The target was a carbonic anhydrase from Neisseriales, or possibly one domain of it: MELILKNDDVIHLLQSIKETNSSYTEAKEHEIKTFAASQTPACTLVMCCDSRAHSTSFTFNPENNFFIVRNIGNQYILNQGCIEYGVRVLNTPLLIFLGHTGCGAVKASMGDYSGLHSSIIREIDHLALSIKKSDINSTCSETVQWRDAVINNVNQQVELAIKDFHDLRNNKSLAIIGMVLDIDNSRGEGHGKISVVNLNGETDPVKLANHEFVKSFFA

The starting design was a 66-residue helical minibinder: MTAEEFYEKAQKDPKFLKALIRWMFFMMGKPEEEVRKFNKEKHPDLTEEELEGLMEVHREYLEKNS

Predicted structure:
């Protein structure tokens, strides 16, 4: 990631904020008016703060459709209050945990991160506790282990949410989905491809592929 | 209301989108009587005409997948 841009690149970045906002208001005025008084999203979305993981990977119309919660490692517990708000107060029928391959927080949790600032350590500690390292094959390449840790983390975050939203799952008010954005193509289906890895706790690829939602929208 | 009209409204109005999402995850493939009861219980804000639109979405799904 380039943290410092050339002078012309910095000017273009800053100017794009105004220019993009001008285009946005021209294109979206009528839509913005429809939700100006209140929000009514259909999905609570938990995703990583990674600069490569953005809503533009799956929608160009995120406004009022997604209630987005971001933290390092797309973790349930770090922002539980935000997630509870989206699900229970805004009554979203859908809760998605979107992980991504090449997640730096996941990689850090697999090694020695003791040299980081204590506030970062606390967030990575939660991630390290969530991941079931016994489910990751240590004989595979580091890339495969990293990918599998990303998937394992998503599955553990879904499991935590399933426990806390047991009431809404039992009365069929909420579906909880785990997805992965394949930034580094370590899943082999193409850079930037999103796939479903967990549907209400189901992780078997054959059962997932046969689920009506997956067949209709992710086949 | 037709299935097409219901889908068009779901693109613009969260009331329809939320109902469509719950149908997708819990009711696809179920008997029509069960689906109607579910939709009325979960989405009491749908009018009878709007409910019939979602039922047409369901019937079209069943016809395609029979």
């Amino acid at each position: 990631m380039e943290l410092i841009l050339k002078n012309d690149d910095v000017i273009h970045l800053l100017q794009s904020i105004k220019e993009t906002n001008s285009s946005y208001t021209e294109a979206k005025e009528h839509e913005i008016k429809t939700f100006a008084a209140s929000q009514t999203p259909a999905c609570t979305l938990v995703m990583c703060c990674d600069s490569r993981a953005h809503s533009t990977s799956f929608t160009f119309n995120p406004e009022n459709n997604f209630f987005i919660v971001r933290n390092i490692g797309n973790q349930y517990i770090l922002n539980q209050g935000c997630i509870e708000y989206g699900v229970r107060v805004l009554n979203t029928p859908l809760l998605i945990f979107l992980g991504h391959t090449g997640c730096g927080a996941v990689k850090a949790s697999m090694g020695d991160y003791s040299g980081l600032h204590s506030s970062i350590i606390r967030e990575i500690d939660h991630l390290a506790l969530s991941i079931k390292k016994s489910d990751i094959n240590s004989t595979c390449s580091e890339t495969v282990q990293w990918r599998d840790a990303v998937i394992n983390n998503v599955n553990q975050q879904v499991e935590l949410a399933i426990k806390d939203f047991h009431d809404l799952r039992n009365n069929k008010s909420l579906a909880i989905i785990g997805m992965v954005l394949d930034i580094d193509n370590s899943r082999g289906e193409g850079h930037g491809k999103i796939s479903v890895v967990n549907l209400n706790g189901e992780t078997d690829p054959v059962k997932l592929a046969n689920h009506e939602f997956v067949k209709s929208f992710f086949a | 209301m037709t299935a097409e009209e219901f889908y068009e409204k779901a693109q613009k109005d969260p009331k329809f989108l939320k109902a469509l999402i719950r149908w997708m995850f819990f009711m696809m493939g179920k008997p029509e009587e069960e689906v109607r009861k579910f939709n009325k219980e979960k989405h009491p804000d749908l009018t009878e005409e709007e409910l019939e639109g979602l039922m047409e979405v369901h019937r079209e799904y069943l016809e395609k997948n029979s």

The site centred on a hydrophobic patch formed by the target's strand residues Leu94, Ala175, Ile177 and Leu199 and its helical Phe213 and Phe217. Target loops around Thr40, Pro93 and Ser173 lay alongside, offering backbone and side-chain hydrogen-bonding groups. The binder met this surface mainly with its second helix, which carried Pro14 through Phe26, with further contacts from helices 3 and 4. All structures and binding outcomes here were predicted by computer, not measured. Each design was built on the incumbent, the best design up to that point, and compared with it.

The first design, p.Phe38Val, underperformed the starting sequence in silico. Phe38, in binder helix 3, had rested against the target's Lys172, and the shorter valine made no lasting contact. Binder Glu34 gained a salt bridge to that lysine and binder Arg22 a hydrogen bond to the target's Asn91 backbone, but these apparently did not make up for the ring.

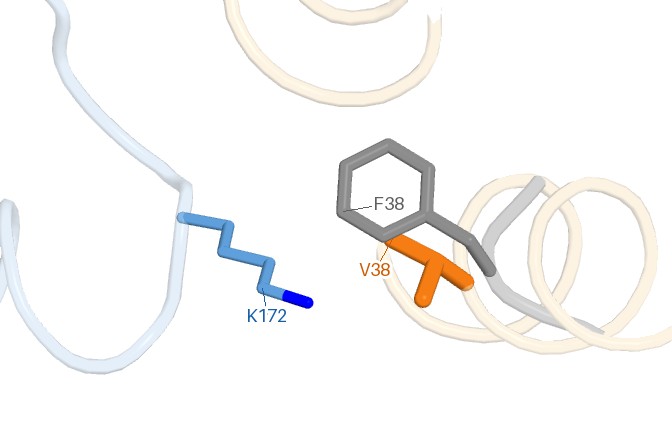
The p.Phe38Val replacement beside target Lys172, with the old side chain in gray, the new one in orange and the target in blue. These views use one predicted model apiece and draw its polar contacts as dashes; the text follows the consensus of the predictions, so the two can differ.

Combining p.Phe25Tyr with p.Phe26His also underperformed. Phe25 had sat in the hydrophobic patch against Leu94, Ala175, Ile177, Leu199 and Phe213; tyrosine lost Leu94 and reached Asn200. His26 hydrogen-bonded to the target's Lys172 backbone but gave up the phenylalanine's contacts with Leu174 and Ala175. Either replacement could have been responsible.

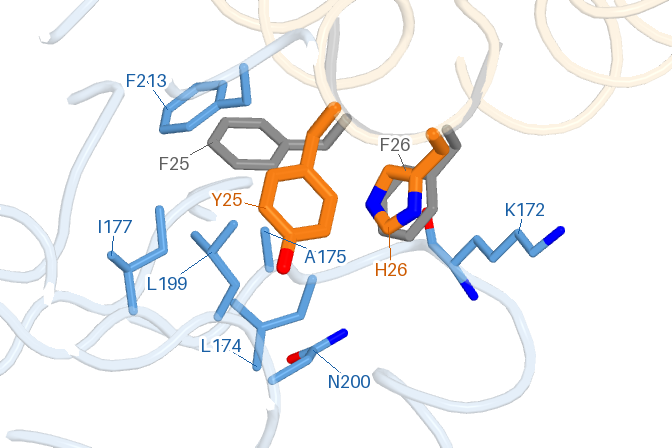
The p.Phe25Tyr and p.Phe26His replacements with target Lys172, Leu174, Ala175, Ile177, Leu199, Asn200 and Phe213.

With p.Leu17Ile and p.Met24Leu, predicted performance was about level with the incumbent. Ile17 only grazed the target's Ala42, where leucine had made proper contact, while Leu24 kept methionine's contact with Phe217 and added Phe213. Binder Phe25 lost touch with Leu199. These exchanges among similar nonpolar side chains seemed tolerated, but were not kept.

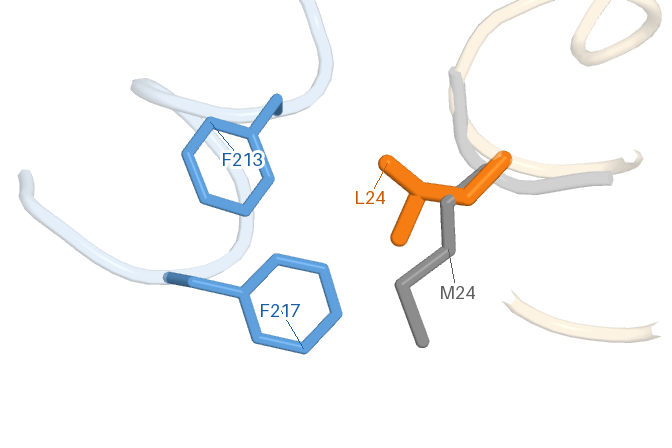
The p.Met24Leu replacement with target Phe213 and Phe217.

The design carrying p.Lys18Arg and p.Phe25Leu underperformed in silico. Lys18 had lain across the target's Ala42 and Pro93 and hydrogen-bonded to the Leu90 backbone. Arginine lost Ala42 but added bonds to the Pro41 and Asn91 backbones. Leu25 no longer reached Ile177 or Leu199, so an underfilled patch was a plausible cause, though the arginine could not be cleared.

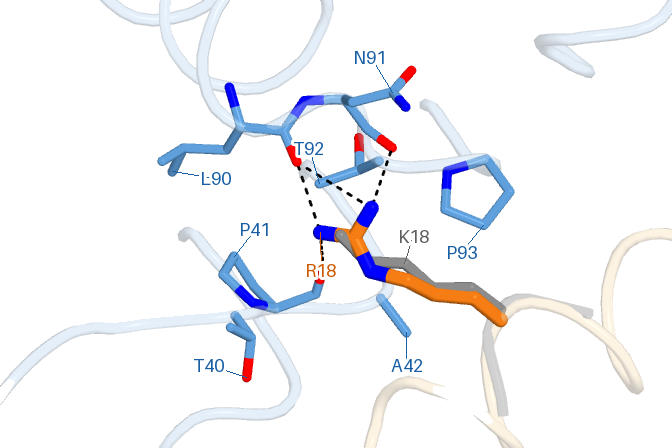
The p.Lys18Arg replacement with target Pro41, Ala42, Leu90, Asn91 and Pro93.

Pairing p.Leu17Ile with p.Phe26Tyr made no appreciable difference in silico. Ile17 again drew back from the target's Ala42. Tyr26 preserved the ring's contacts, and hydrogen-bonded to Asn200 and the Leu174 backbone. Elsewhere, binder Lys18, Ile21 and Tyr61 gained contacts, while Arg22 and Lys42 lost bonds to the target's Asn91 and Ser173 side chains. Gains and losses may have cancelled, and the incumbent stayed.

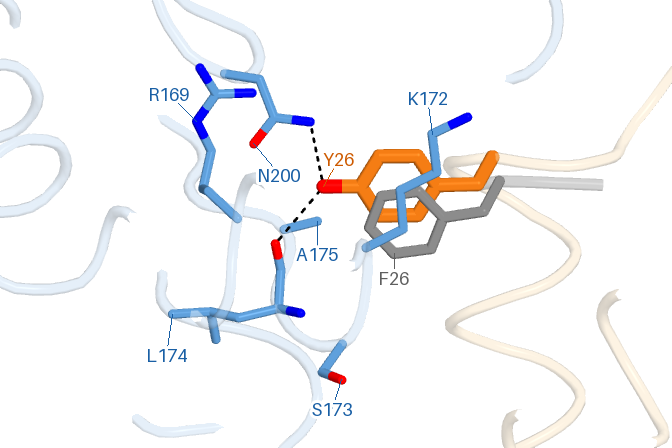
The p.Phe26Tyr replacement with target Lys172, Leu174, Ala175 and Asn200.

On its own, p.Phe25Gln underperformed by a wide margin. The binder could no longer be placed reliably on the target, so there were no new contacts to read. An amide is costly to bury without hydrogen-bonding partners, and the hydrophobic patch probably could not accommodate one in place of the ring.

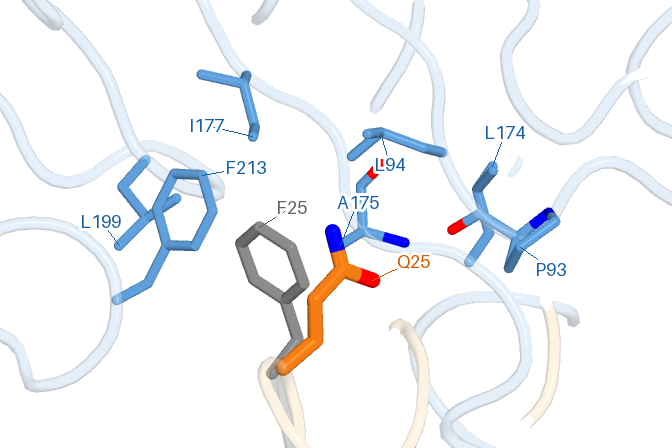
The p.Phe25Gln variant laid onto the earlier design's pose, with target Leu94, Ala175, Ile177, Leu199 and Phe213.

Making p.Phe25Leu and p.Phe26Leu together likewise underperformed severely, and the predicted binding mode was uncertain. The two rings had covered a stretch of target from Lys172 to Phe213. Leucines were still nonpolar, so the loss suggested that size or shape mattered as well.

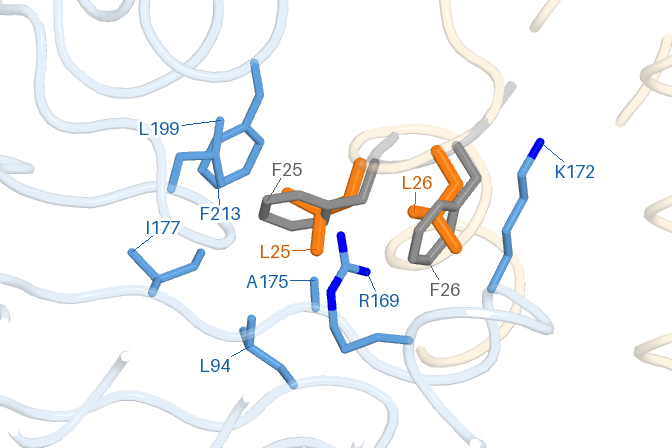
The p.Phe25Leu and p.Phe26Leu replacements with target Leu94, Lys172, Ala175, Ile177, Leu199 and Phe213.

The single replacement p.Pro14Gln outperformed the incumbent in silico. Proline, early in helix 2, had merely leaned on the target's Thr40. Glutamine kept that contact and hydrogen-bonded to the target's Thr40 and Asn64 backbones and its Asn65 side chain. An amide can both donate and accept hydrogen bonds, which probably suited this polar edge of the site. This design became the incumbent.

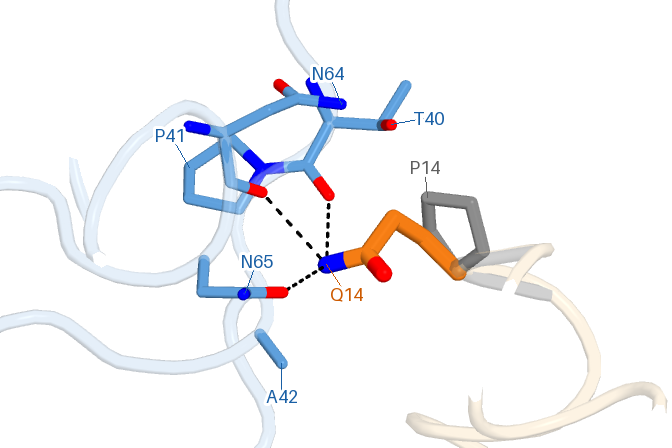
The p.Pro14Gln replacement with target Thr40, Asn64 and Asn65.

Adding p.Arg22Tyr and p.Tyr61Met gave a design that underperformed. Tyr22 kept arginine's contacts with the target's Pro93 and Ser173 but lost its hydrogen bond to Asn91. In helix 4, Met61 traded tyrosine's bond to Glu212 for contact with Ser216 and Phe217. New bonds formed from binder Lys42 and Asn65, but Gln14 and Lys18 lost theirs to the target's Thr40 and Leu90 backbones, so the cause could not be localized.

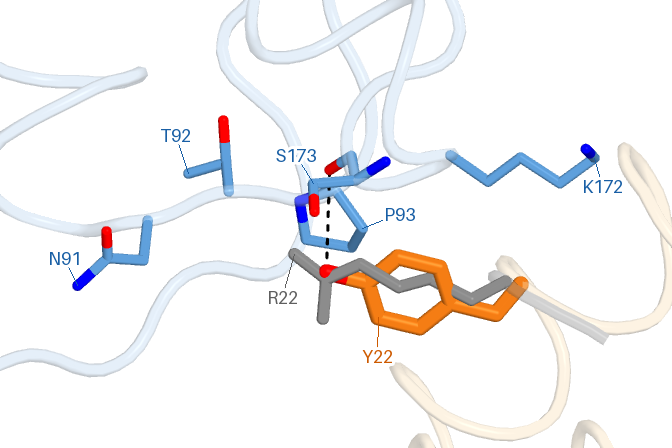
The p.Arg22Tyr replacement with target Asn91, Pro93 and Ser173.

Together, p.Phe16Val and p.Leu54Ile outperformed the incumbent in silico, and both were carried forward. Neither position, in helices 2 and 4 respectively, had persistent contact with the target before or after. The contacts did not explain the gain; a change in the binder's own packing was one possibility.

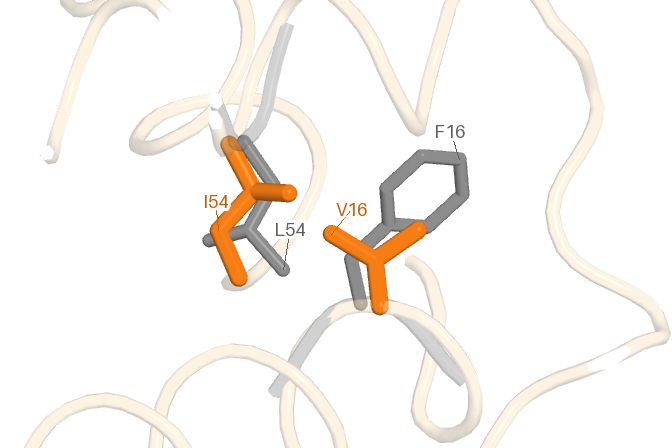
The p.Phe16Val and p.Leu54Ile replacements, with no target residue near enough to show.

A design with p.Lys18Tyr and p.Ile21Val underperformed heavily. Tyr18 hydrogen-bonded to the target's Pro41 backbone and lay against Asn91 and Pro93, but lost Leu90 and Ala42. Val21, a carbon shorter than isoleucine, kept Pro93 but not Leu94. Binder Gln14 also lost its hydrogen bonds, suggesting that the disturbance spread along the helix.

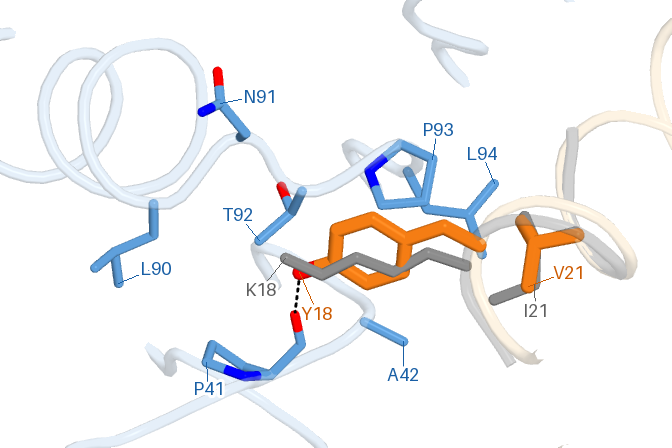
The p.Lys18Tyr and p.Ile21Val replacements with target Pro41, Ala42, Leu90, Asn91, Pro93 and Leu94.

The combination of p.Phe25Met and p.Phe26Leu underperformed in silico. Met25 retained most of the hydrophobic patch, missing Leu199, whereas Leu26 touched only the target's Lys172 and let go of Leu174 and Ala175. Unlike the double leucine, this design kept a definable pose, perhaps through methionine's longer reach, although the incumbent had also changed since then.

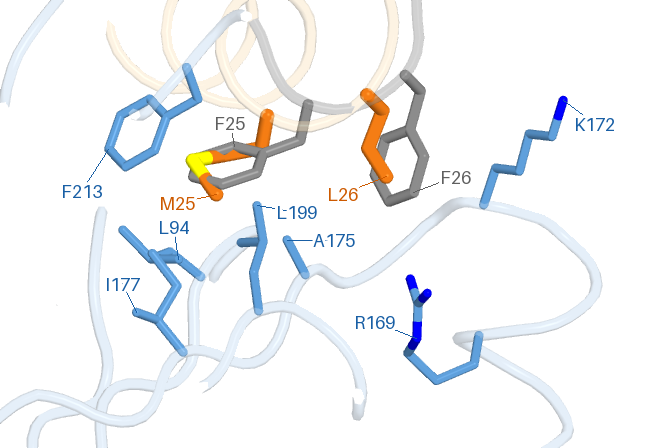
The p.Phe25Met and p.Phe26Leu replacements with target Leu94, Lys172, Ala175, Ile177, Leu199 and Phe213.

Introducing p.Arg22Phe with p.Tyr61His led to marked underperformance. Phe22 lay against the target's Pro93, Ser173 and Leu174, but its ring could not reproduce arginine's hydrogen bonds to Asn91 and Ser173. His61 only brushed Glu212. Binder Trp23 picked up that glutamate, while Gln14 and Leu17 lost contacts. The missing polar bonds offered a likely explanation, though neither replacement was tested alone.

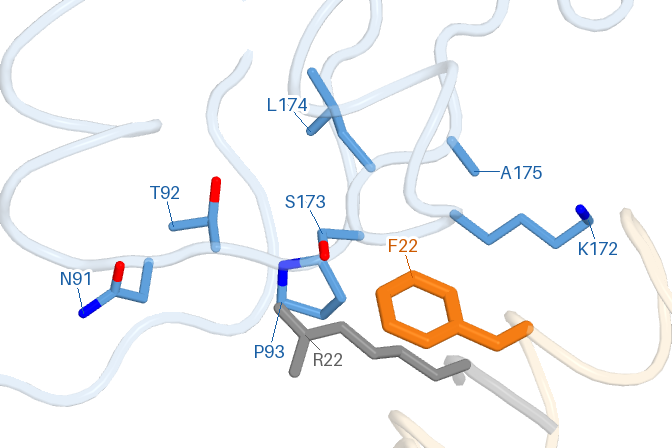
The p.Arg22Phe replacement with target Asn91, Pro93, Ser173 and Leu174.

The design bearing p.Tyr7Lys and p.Lys30Glu outperformed the incumbent in silico and took its place. Neither position, one in helix 1 and one in a loop, engaged the target consistently before or after. Binder Lys18 and Arg22 nevertheless gained hydrogen bonds to the target's Pro41 and Asn91 backbones respectively, and Tyr61 lost its bond to Glu212. The benefit was presumably indirect, perhaps a subtle reseating of helix 2.

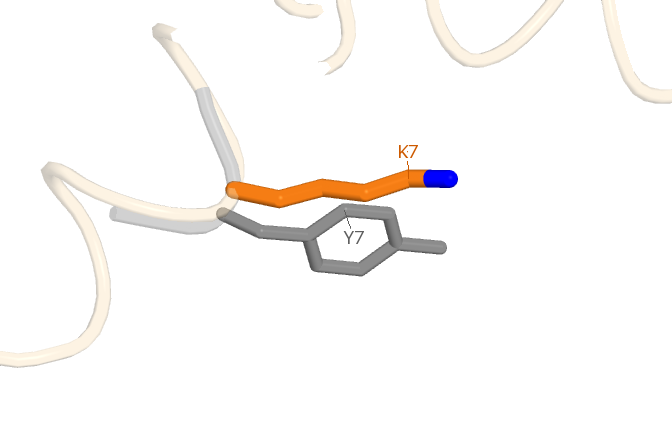
The p.Tyr7Lys replacement, with no target residue close enough to draw.

By itself, p.Lys18Asp underperformed substantially. Aspartate retained contact with the target's Pro93 but lost Ala42 and the bonds to the Pro41 and Leu90 backbones. A short carboxylate has neither lysine's reach nor its ability to donate to carbonyl oxygens, which probably explained the loss. Binder Gln14 shed its hydrogen bonds too, and Tyr61 regaining Glu212 did not rescue the design.

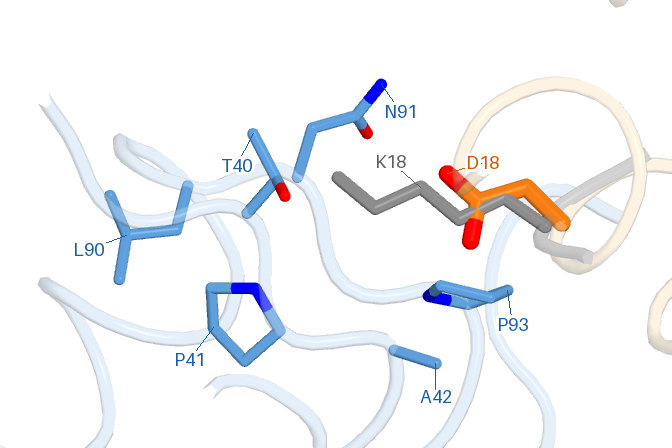
The p.Lys18Asp replacement with target Pro41, Ala42, Leu90 and Pro93.

With p.Arg22Met and p.Lys42Asn, the design underperformed by a long way. Met22 still lay on the target's Pro93 and Ser173 but made none of arginine's hydrogen bonds. The binder's Lys42 had bonded to the target's Asn171 backbone and Ser173, whereas asparagine scarcely reached Asn171. Binder Met24 and Phe25 gained contacts as Gln14 and Leu17 lost some, suggesting a shift once both long donors were gone.

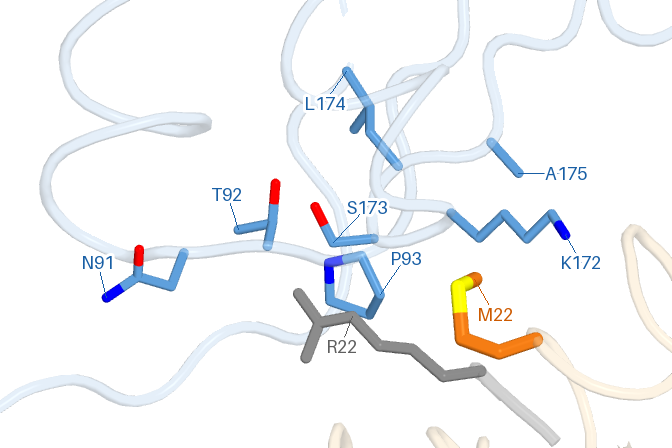
The p.Arg22Met replacement with target Asn91, Pro93 and Ser173.

The pair p.Gln14His and p.Lys18Phe greatly underperformed in silico. His14 still hydrogen-bonded to the target's Thr40 and Asn65, though it now only touched Asn64. Phe18 lay against Pro41, Ala42 and Pro93 without any of lysine's backbone bonds. That loss fitted the aspartate result, but the histidine may have contributed.

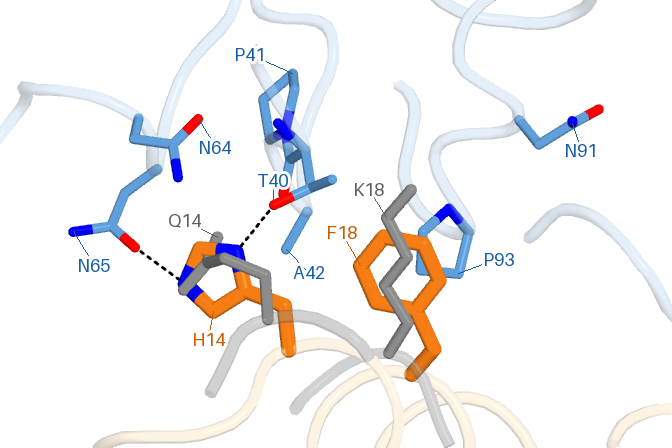
The p.Gln14His and p.Lys18Phe replacements with target Thr40, Pro41, Ala42, Asn64, Asn65 and Pro93.

The best design overall carried p.Tyr7Lys, p.Pro14Gln, p.Phe16Val, p.Lys30Glu and p.Leu54Ile. It far outperformed the start in silico, and its interface was predicted with confidence: MTAEEFKEKAQKDQKVLKALIRWMFFMMGEPEEEVRKFNKEKHPDLTEEELEGIMEVHREYLEKNS

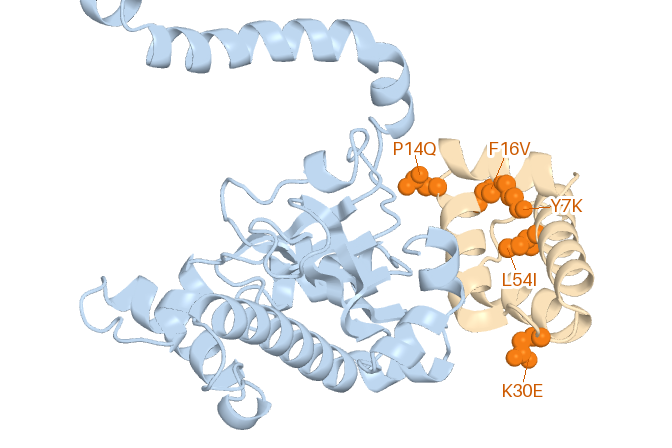
The whole final complex, with the target in pale blue, the binder in pale orange and side chains differing from the start as orange spheres.

The predictions favored a hydrophobic centre on binder helix 2, flanked by long hydrogen-bonding side chains. Phe25 suited the target's Leu94, Ala175, Ile177 and Phe213, and an aromatic residue at 26 suited the stretch from Lys172 to Ala175, with tyrosine apparently tolerated. Ile21 and Met24 extended the nonpolar face, and Phe38 covered the target's Lys172. Around these, the predictions favored Gln14 by the target's Thr40, Asn64 and Asn65, Lys18 at the Pro41 and Leu90 backbones, Arg22 bridging Asn91 and Ser173, and Lys42 by Asn171 and Ser173.

The clearest changes to avoid, each tested alone, were glutamine at binder position 25, aspartate at 18 and valine at 38. Paired replacements also argued against shrinking the rings at 25 and 26, or putting aromatic or nonpolar residues at 18 and 22. Binder positions 17 and 24 seemed to accept conservative swaps, and positions away from the interface were worth varying, since they too improved predicted binding.